# Reading a Nanobody Interface on a DUF4123 Domain

Two phenylalanines sit side by side on a helix of the target, greasy rings at the edge of a surface that also carries charge. What kind of binder side chain suits such a place, and what suits the strands and loops around it? The target is a DUF4123 domain-containing protein from Rhodospirillales, and the binder is a nanobody. Every structure and every verdict on binding here is computed from predicted models; nothing has been measured.

Target sequence: MPAPPTTVGEARLALVLFSGEADMKWLRILKPGFRHCFTAIESGPRWIIYNPLSHQTEIIVIEPDDFFRLVDGYKKQGLRMVSWVTKSAPLNPAPWAPYTCVEAIKRVLGIHAYRVATPWNLYNFLKKYND

Starting nanobody: QVQLQESGGGLVQAGGSLRLSCAASGITSPYYIMAWYRQTPGKQRERIAIISDVLPTVYVDSVKGRFTISRDDAKNTMYLQMNSLIPEDTAVYYCNLTEYTRSGYEEFWGRGTQVTVSS

Residues are numbered sequentially along each chain shown, not by an antibody scheme. The helix pair is the target's Phe67 and Phe68. In the starting model, the binder's Tyr31, Ile33, Val54 and Tyr100 all touch Phe68. Binder Leu55 lies on the target's Leu15 and Trp47, in the neighboring strands. At the rim, binder Arg47 pairs with the target's Glu42, and binder Asp61 with the target's Lys87. Each step below is compared with the working design, the best predicted so far.

## Val58Ala + Arg102Pro

Val58, in CDR2, touches the target's Leu13, Ser83 and Trp84. Arg102, in CDR3, sits close to the target's Arg69, a like charge. Where is the Val58Ala + Arg102Pro variant predicted to land relative to the working design?

On par, so the working design stays as it is. Ala58 keeps only Ser83, while Pro102 rests on the target's Asp65. Perhaps relief from the like charge offsets the contact lost with the smaller alanine, but the pair cannot be separated.

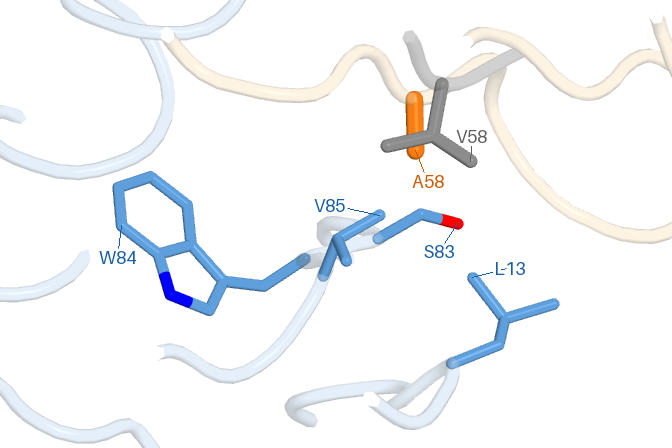
Val58Ala near the target's Leu13, Ser83, Trp84 and Val85, with the old side chain in gray, the new one in orange and the target's residues in blue. Dashes in these pictures mark polar contacts in a single prediction; the text goes by what most predictions agree on, which may be fewer bonds.

## Ser103Thr + Gly104Asp

Both residues lie in CDR3, and neither has a lasting contact with the target. Does Ser103Thr + Gly104Asp leave predicted binding intact?

Yes, and it is predicted to improve it; the pair is carried forward. Thr103 now grazes the target's Pro45, Glu63 and Pro64, and Asp104 grazes Pro45 and Pro64. Nearby, binder Arg102 reaches the target's Asp65 and binder Tyr105 adds Gly44. The larger side chains may help fill this edge, though their own contacts are light and the credit is shared.

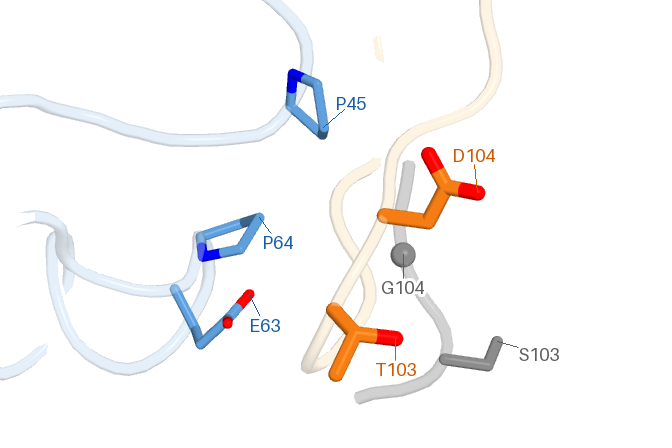
Ser103Thr and Gly104Asp near the target's Pro45, Glu63 and Pro64, with the old binder laid onto the new pose.

## Thr57Val + Tyr100Phe

Thr57, in CDR2, lightly touches the target's Ser83. Tyr100, in CDR3, lies against the target's Pro64 and Phe68. If tighter binding is the goal, is the Thr57Val + Tyr100Phe variant worth synthesizing?

No, it is predicted to bind far worse, and the working design is kept. The model finds no dependable placement for the variant, so there are no new contacts to read. Each mutation removes a hydroxyl, but no hydrogen bond from either one was seen before, so the contacts do not explain so large a drop.

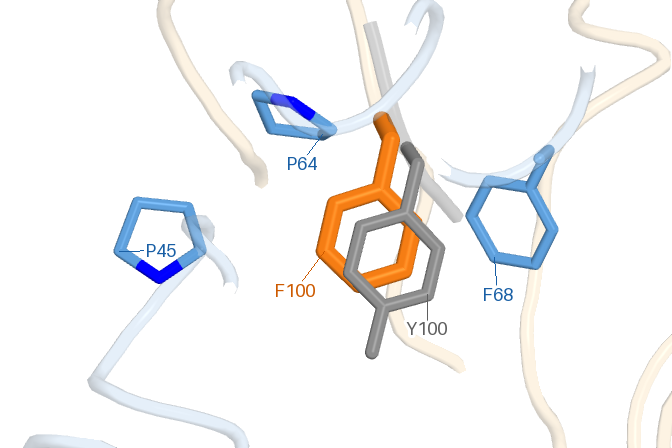
Tyr100Phe near the target's Pro45, Pro64 and Phe68.

## Tyr31Pro + Tyr100Arg

Tyr31, in CDR1, touches the target's Asp65, Phe68 and Arg69; Tyr100 covers Pro64 and Phe68. Would one anticipate the Tyr31Pro + Tyr100Arg variant to bind the target less well than the working design?

Yes, much weaker binding is predicted, and the mutations are dropped. No trustworthy docked arrangement emerges. Two aromatic rings disappear from around the target's Phe68 at once, which plausibly costs greasy contact, but the step cannot say which loss matters more.

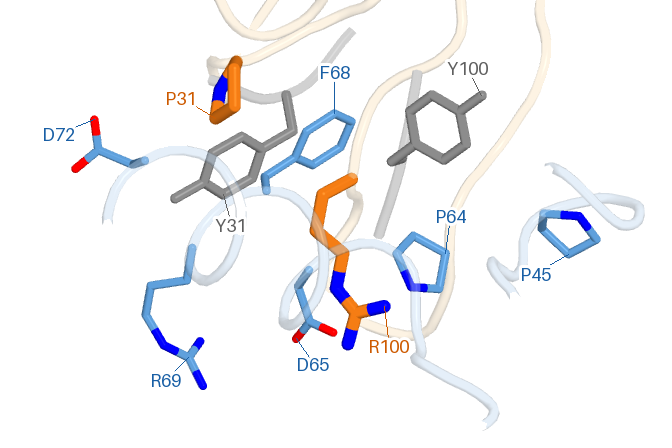
Tyr31Pro and Tyr100Arg near the target's Pro45, Pro64, Asp65, Phe68, Arg69 and Asp72.

## Ile50Ser + Tyr105Asp

Ile50, in CDR2, rests on the target's Leu13. Tyr105, in CDR3, covers the target's Gly44 and Pro45. Where is the Ile50Ser + Tyr105Asp variant predicted to land relative to the working design?

Far below it, so the working design stands. The predicted complex is too uncertain to give new contacts. Both mutations put a small polar or charged group where a greasy or aromatic one had been, a likely mismatch for the target's Leu13 and Pro45.

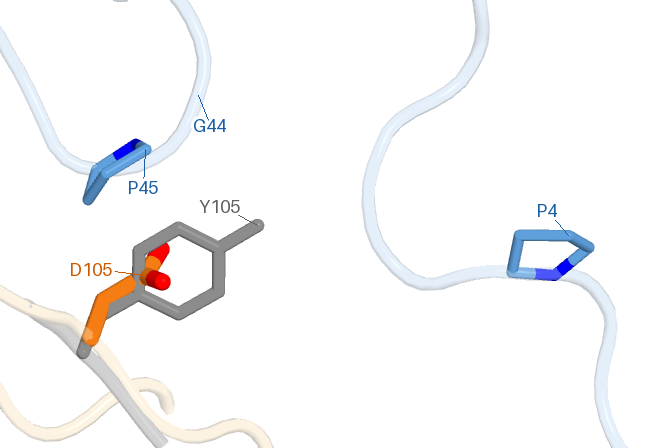
Tyr105Asp near the target's Pro4, Gly44 and Pro45.

## Tyr100Asn + Tyr105Glu

These are two CDR3 tyrosines: Tyr100 on the target's Pro64 and Phe68, Tyr105 on its Gly44 and Pro45. Does Tyr100Asn + Tyr105Glu leave predicted binding intact?

No, it is predicted to impair binding severely, and neither mutation is kept. Again the model offers no reliable interface. Asparagine and glutamate both lack a ring and are strongly polar, so they probably cover the target's prolines and Phe68 less well. The two effects remain entangled.

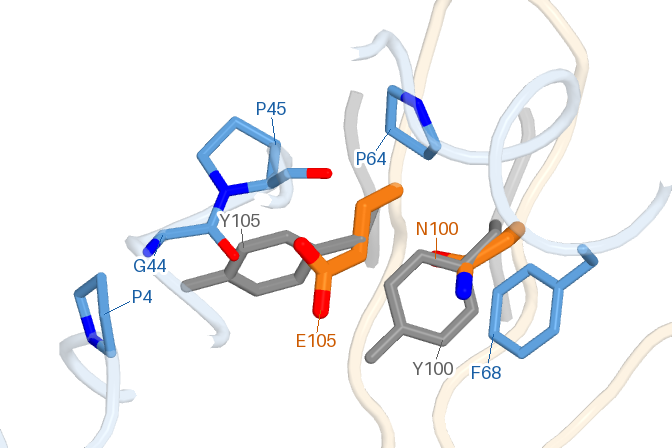
Tyr100Asn and Tyr105Glu near the target's Pro4, Gly44, Pro45, Pro64 and Phe68, with the variant laid onto the earlier design's pose.

## Tyr31Phe + Tyr100Leu

Tyr31 still touches the target's Asp65, Phe68 and Arg69, and Tyr100 its Pro64 and Phe68. This time both replacements are greasy. If tighter binding is the goal, is the Tyr31Phe + Tyr100Leu variant worth synthesizing?

No, it is predicted to bind far worse; the working design is unchanged. With no settled pose, the new contacts are unknown. The pair removes two hydroxyls and one ring, which suggests that greasiness alone does not replace what the tyrosines provide together.

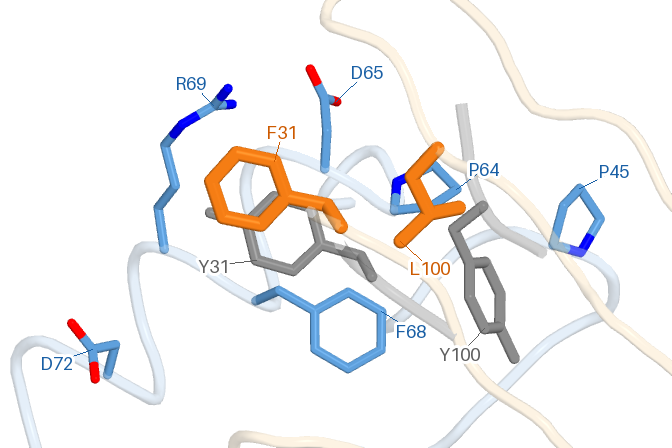
Tyr31Phe and Tyr100Leu near the target's Pro45, Pro64, Asp65, Phe68, Arg69 and Asp72.

## Tyr100Arg + Asp104Ser

Tyr100 lies on the target's Pro64 and Phe68, while Asp104 only grazes Pro45 and Pro64. Would one anticipate the Tyr100Arg + Asp104Ser variant to bind the target less well than the working design?

Yes, much weaker binding is predicted, and the mutations are set aside. The model does not commit to a bound arrangement. Exchanging an aromatic ring for a charged, flexible chain probably suits the target's Pro64 and Phe68 poorly, although the loss of Asp104 may contribute.

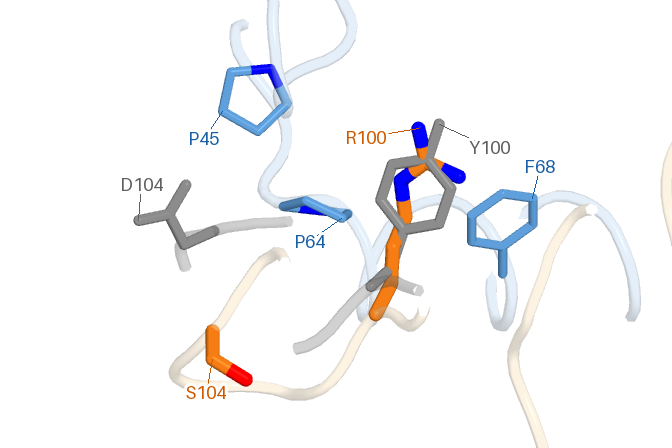
Tyr100Arg and Asp104Ser near the target's Pro45, Pro64 and Phe68.

## Leu55Ile + Val58Ala

In the working design, CDR2's Leu55 touches the target's Leu15, Trp47, Phe67 and Phe68, and Val58 touches Ser83, Trp84 and Val85. Where is the Leu55Ile + Val58Ala variant predicted to land relative to the working design?

On par, so nothing is carried forward. Ile55 keeps only the target's Trp47 and Phe67, and Ala58 makes only slight contact with Leu13, Ser83 and Val85. Binder Pro56 also loses Val82 and Ser83. The contacts shrink without a predicted penalty, and they do not explain why.

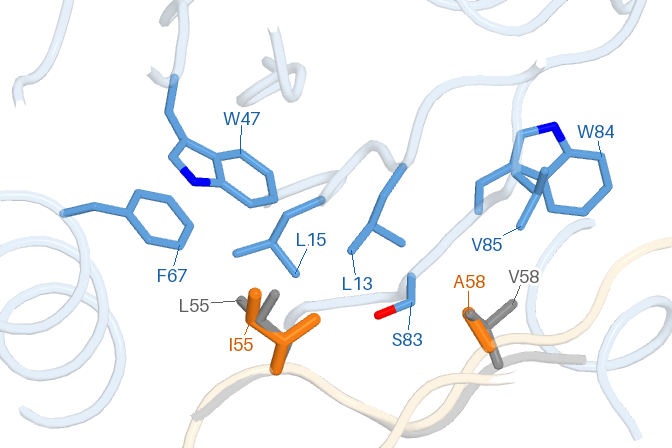
Leu55Ile and Val58Ala near the target's Leu13, Leu15, Trp47, Phe67, Ser83, Trp84 and Val85.

## Val54Ala + Leu55Met

Val54, in CDR2, touches the target's Phe68 and Val71. Its neighbor Leu55 covers Leu15, Trp47, Phe67 and Phe68. Does Val54Ala + Leu55Met leave predicted binding intact?

Yes, and it is predicted to improve it; both mutations join the working design. Ala54 stays on the target's Phe68, and its backbone hydrogen-bonds to Lys75. Met55 reaches Leu13, Leu15, Trp47 and Phe67. Elsewhere, binder Tyr31 gains a hydrogen bond to the target's Arg69 and binder Ile33 meets Trp47, while Pro56 and Arg102 lose some contacts. A long, flexible methionine may suit this greasy patch, but Ala54 could share the credit.

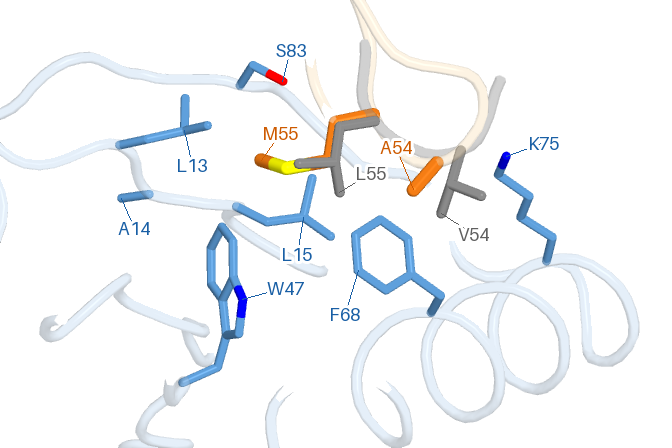
Val54Ala and Leu55Met near the target's Leu13, Ala14, Leu15, Trp47, Phe68, Lys75 and Ser83.

## Ile50Val + Thr101Trp

Ile50 rests on the target's Leu13. Thr101, in CDR3, holds the target's Asp65 through a backbone-to-backbone hydrogen bond. If tighter binding is the goal, is the Ile50Val + Thr101Trp variant worth synthesizing?

No, it is predicted to bind worse, and the working design is kept. Val50 still meets Leu13 and Trp101 keeps the backbone bond. However, binder Tyr31 loses its bond to the target's Arg69, Ile33 loses Trp47 and Met55 loses Leu13. The large tryptophan side chain gains no contact of its own, so its bulk may bring little benefit here.

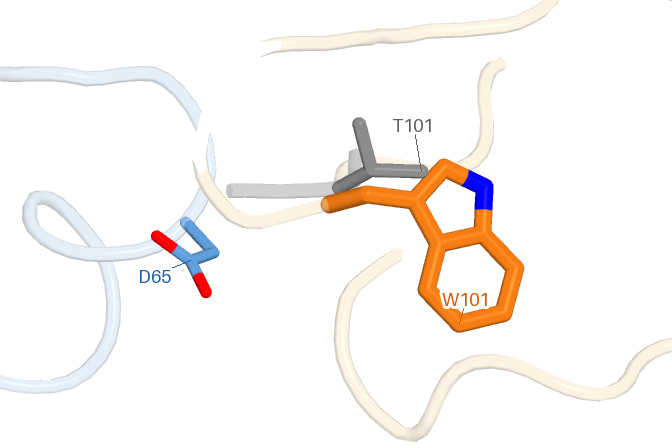
Thr101Trp near the target's Asp65.

## Ile50Leu + Arg102Thr

Ile50 sits on the target's Leu13, and Arg102 lightly touches Glu63, Pro64 and Asp65. Would one anticipate the Ile50Leu + Arg102Thr variant to bind the target less well than the working design?

Yes, much weaker binding is predicted; the working design stays. Leu50 keeps Leu13, and Thr102 even hydrogen-bonds to the target's Asp65. Yet binder Thr101 loses its backbone bond to Asp65, and Ile33 loses Trp47. Losing a positive charge near acidic residues is a tempting reason, but Arg102Pro lost it earlier without a predicted penalty, so the size of the drop remains unexplained.

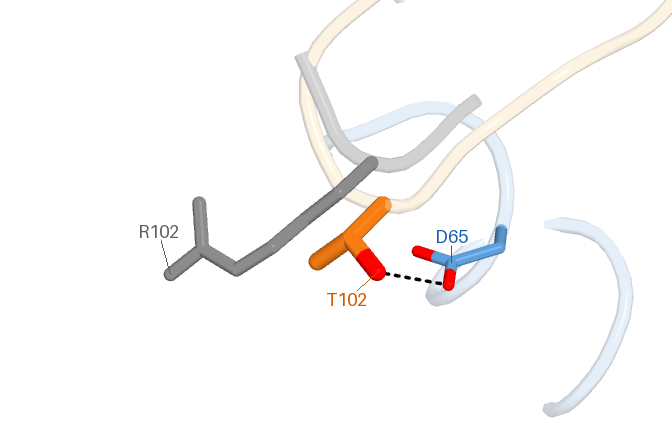
Arg102Thr near the target's Asp65.

## Tyr100Ile + Tyr105Asn

Tyr100 covers the target's Pro64 and Phe68, and Tyr105 its Gly44 and Pro45. Where is the Tyr100Ile + Tyr105Asn variant predicted to land relative to the working design?

Far below it, and neither mutation is kept. Ile100 touches Pro64, Asp65 and Phe68, but Asn105 retains only Pro45. Binder Tyr31 loses Asp65 and its bond to Arg69, and Ile33 loses Trp47. Both replacements lack an aromatic ring, which may matter more than the number of residues touched.

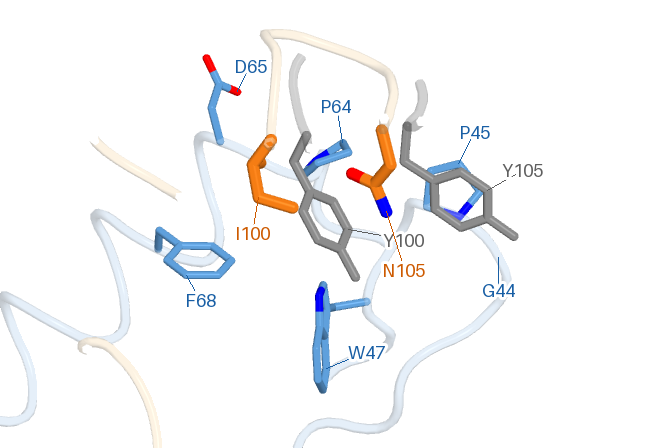
Tyr100Ile and Tyr105Asn near the target's Gly44, Pro45, Trp47, Pro64, Asp65 and Phe68.

## Ile50Val + Tyr100Phe

Ile50 rests on the target's Leu13, and Tyr100 on Pro64 and Phe68. Does Ile50Val + Tyr100Phe leave predicted binding intact?

No, it is predicted to impair binding, and the working design is unchanged. Both new side chains keep their predecessors' contacts, but binder Ile33 loses the target's Trp47, Met55 loses Leu13 and Pro56 loses Met81. The first two losses also accompanied Ile50Val in its earlier step, so the shorter valine may loosen its surroundings. The missing tyrosine hydroxyl could matter too.

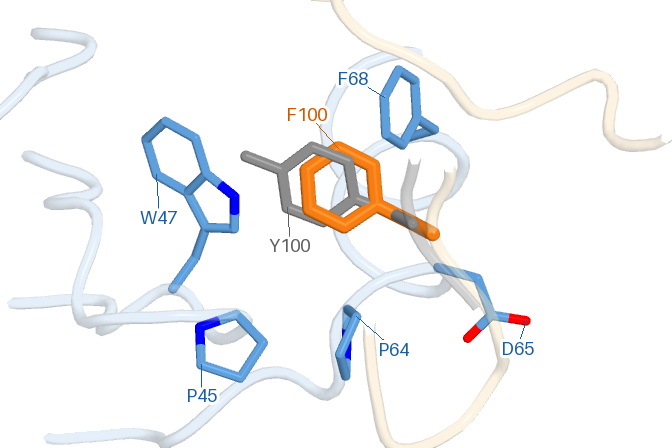
Tyr100Phe near the target's Pro45, Trp47, Pro64, Asp65 and Phe68.

## Ala54Val + Met55Ile

Ala54 touches the target's Phe68 and bonds to Lys75 through its backbone. Met55 spans Leu13, Leu15, Trp47 and Phe67. If tighter binding is the goal, is the Ala54Val + Met55Ile variant worth synthesizing?

No, it is predicted to bind far worse, so Ala54 and Met55 remain. Val54 regains the target's Val71 and keeps the backbone bond, but Ile55 holds only Trp47 and Phe67. Binder Ile33 also loses Trp47. A bulkier residue 54 beside a shorter residue 55 may fit this surface poorly as a pair; neither is isolated.

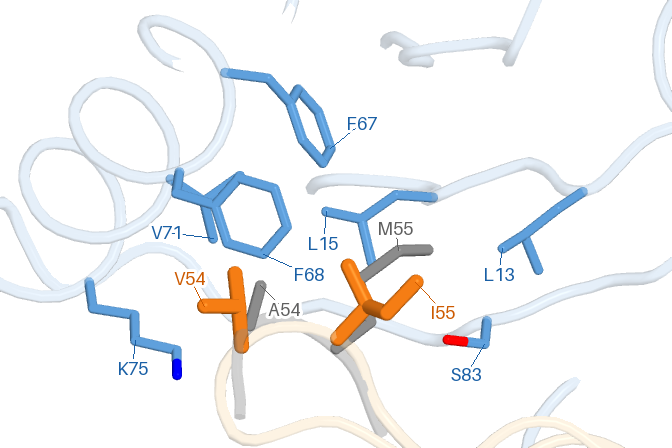
Ala54Val and Met55Ile near the target's Leu13, Leu15, Phe67, Phe68, Val71, Lys75 and Ser83.

## Ile33Met + Glu107Gln

Ile33, in CDR1, touches the target's Trp47 and Phe68. Glu107, in CDR3, has no lasting contact with the target. Would one anticipate the Ile33Met + Glu107Gln variant to bind the target less well than the working design?

No, better binding is predicted, and both mutations are carried forward. Met33 touches Trp47 and both phenylalanines, Phe67 and Phe68. Binder Met55 adds Ser83, and the backbone of Thr103 hydrogen-bonds to the target's Arg46. Methionine's longer, flexible chain plausibly covers more of the aromatic patch. Gln107 still touches nothing, though its share cannot be excluded.

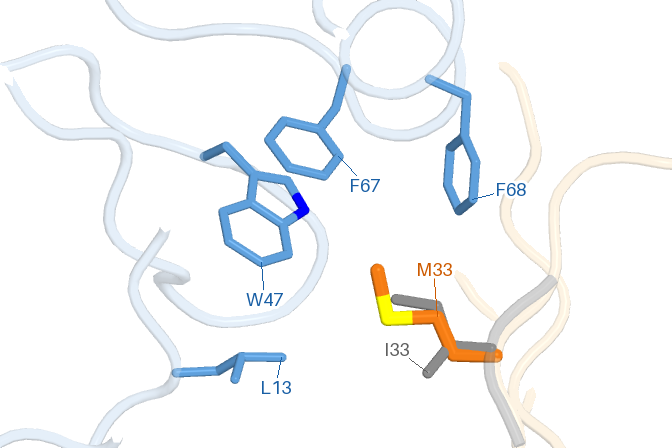
Ile33Met near the target's Leu13, Trp47, Phe67 and Phe68.

## Met55Ile + Arg102Ser

Met55 now covers the target's Leu13, Leu15, Trp47, Phe67 and Ser83. Arg102 forms salt bridges with Asp65 and Asp66 but also sits near the like-charged Arg69. Where is the Met55Ile + Arg102Ser variant predicted to land relative to the working design?

On par, so the working design stays. Ile55 keeps Leu13, Leu15 and Phe67, and Ser102 only brushes Glu63, Pro64 and Asp65. Arginine's attraction to the two aspartates may be partly cancelled by repulsion from Arg69, although that does not account for the poor showing of the step with Arg102Thr.

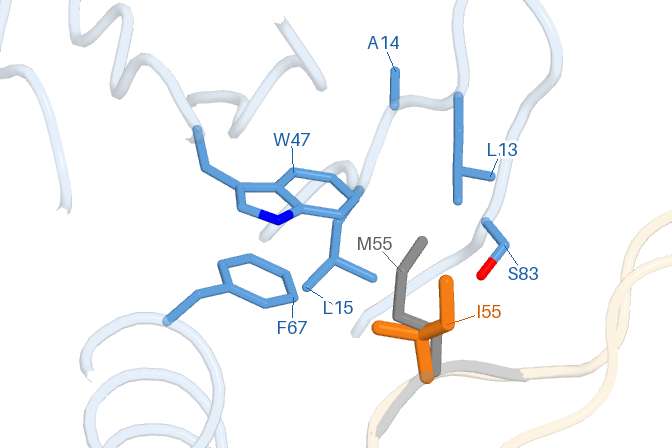
Met55Ile near the target's Leu13, Ala14, Leu15, Trp47, Phe67 and Ser83.

## Asp53Leu + Tyr105Ile

Asp53, in CDR2, bonds to the target's Lys75 through its backbone, and Tyr105 covers Gly44 and Pro45. Does Asp53Leu + Tyr105Ile leave predicted binding intact?

No, it is predicted to impair binding, and the working design is kept. Leu53 preserves the backbone bond, but Ile105 holds only Pro45. Binder Met33 loses the target's Trp47, and Thr103 loses its backbone bond to Arg46. Isoleucine is greasy but has no ring, so it may cover this loop less well than tyrosine.

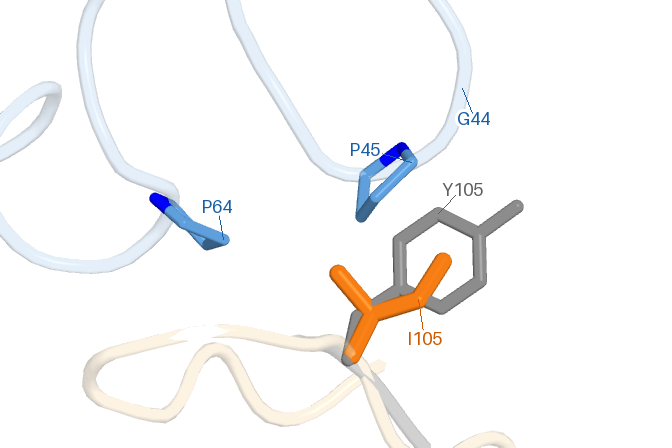
Tyr105Ile near the target's Gly44, Pro45 and Pro64.

## The design that remains

The best predicted design carries Ile33Met, Val54Ala, Leu55Met, Ser103Thr, Gly104Asp and Glu107Gln, and is predicted to bind far better than the start.

Final nanobody: QVQLQESGGGLVQAGGSLRLSCAASGITSPYYMMAWYRQTPGKQRERIAIISDAMPTVYVDSVKGRFTISRDDAKNTMYLQMNSLIPEDTAVYYCNLTEYTRTDYEQFWGRGTQVTVSS

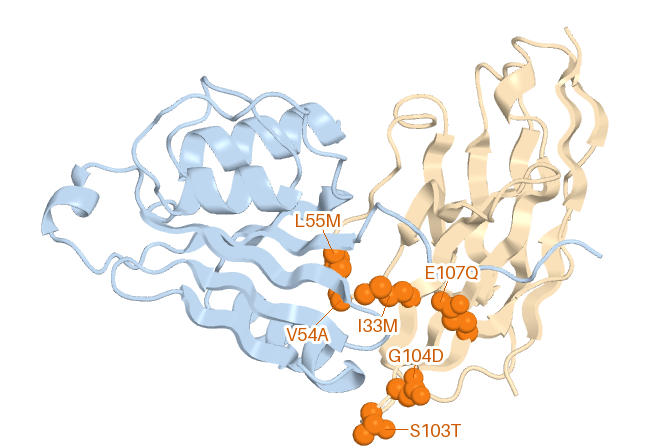
The whole final complex, with the target in pale blue, the binder in pale orange and the side chains that differ from the start as orange spheres.

## What does this target want from a binder?

For the greasy center formed by the target's Trp47, Phe67 and Phe68, the predictions favor long, flexible side chains: methionine at binder positions 33 and 55, with small alanine at 54. Each arrived with a partner, so individual credit is uncertain. Isoleucine at 55 is sometimes tolerated, but not alongside valine at 54 in the later design.

For the target's Pro64 and Phe68, they favor tyrosine at 100. Phenylalanine, leucine, isoleucine, asparagine and arginine all appear in weaker variants, always with a second mutation. Tyrosine also looks best at 105, over the target's Gly44 and Pro45; acidic, polar and ringless greasy replacements there all accompany losses. Tyr31 is less clear, because it changed only together with Tyr100.

Over the target's Leu13, isoleucine at 50 is the safest choice: serine, valine and leucine each accompany a decline. Position 58 seems more forgiving, since alanine twice leaves the prediction unchanged. Position 102 is ambiguous: proline and serine come through level, while threonine sits in a much weaker pair.

At the rim, the predictions retain charge pairing, with binder Arg47 to the target's Glu42 and binder Asp61 to its Lys87, as well as binder Lys64 beside Tyr129. No step tests these three. The backbone bonds from binder residues 53 and 54 to the target's Lys75, and from 101 to Asp65, are also worth preserving, though keeping them does not by itself protect a design.

What to avoid, then, is polar or charged side chains in place of the tyrosines at 100 and 105, and the assumption that a contact kept means binding kept.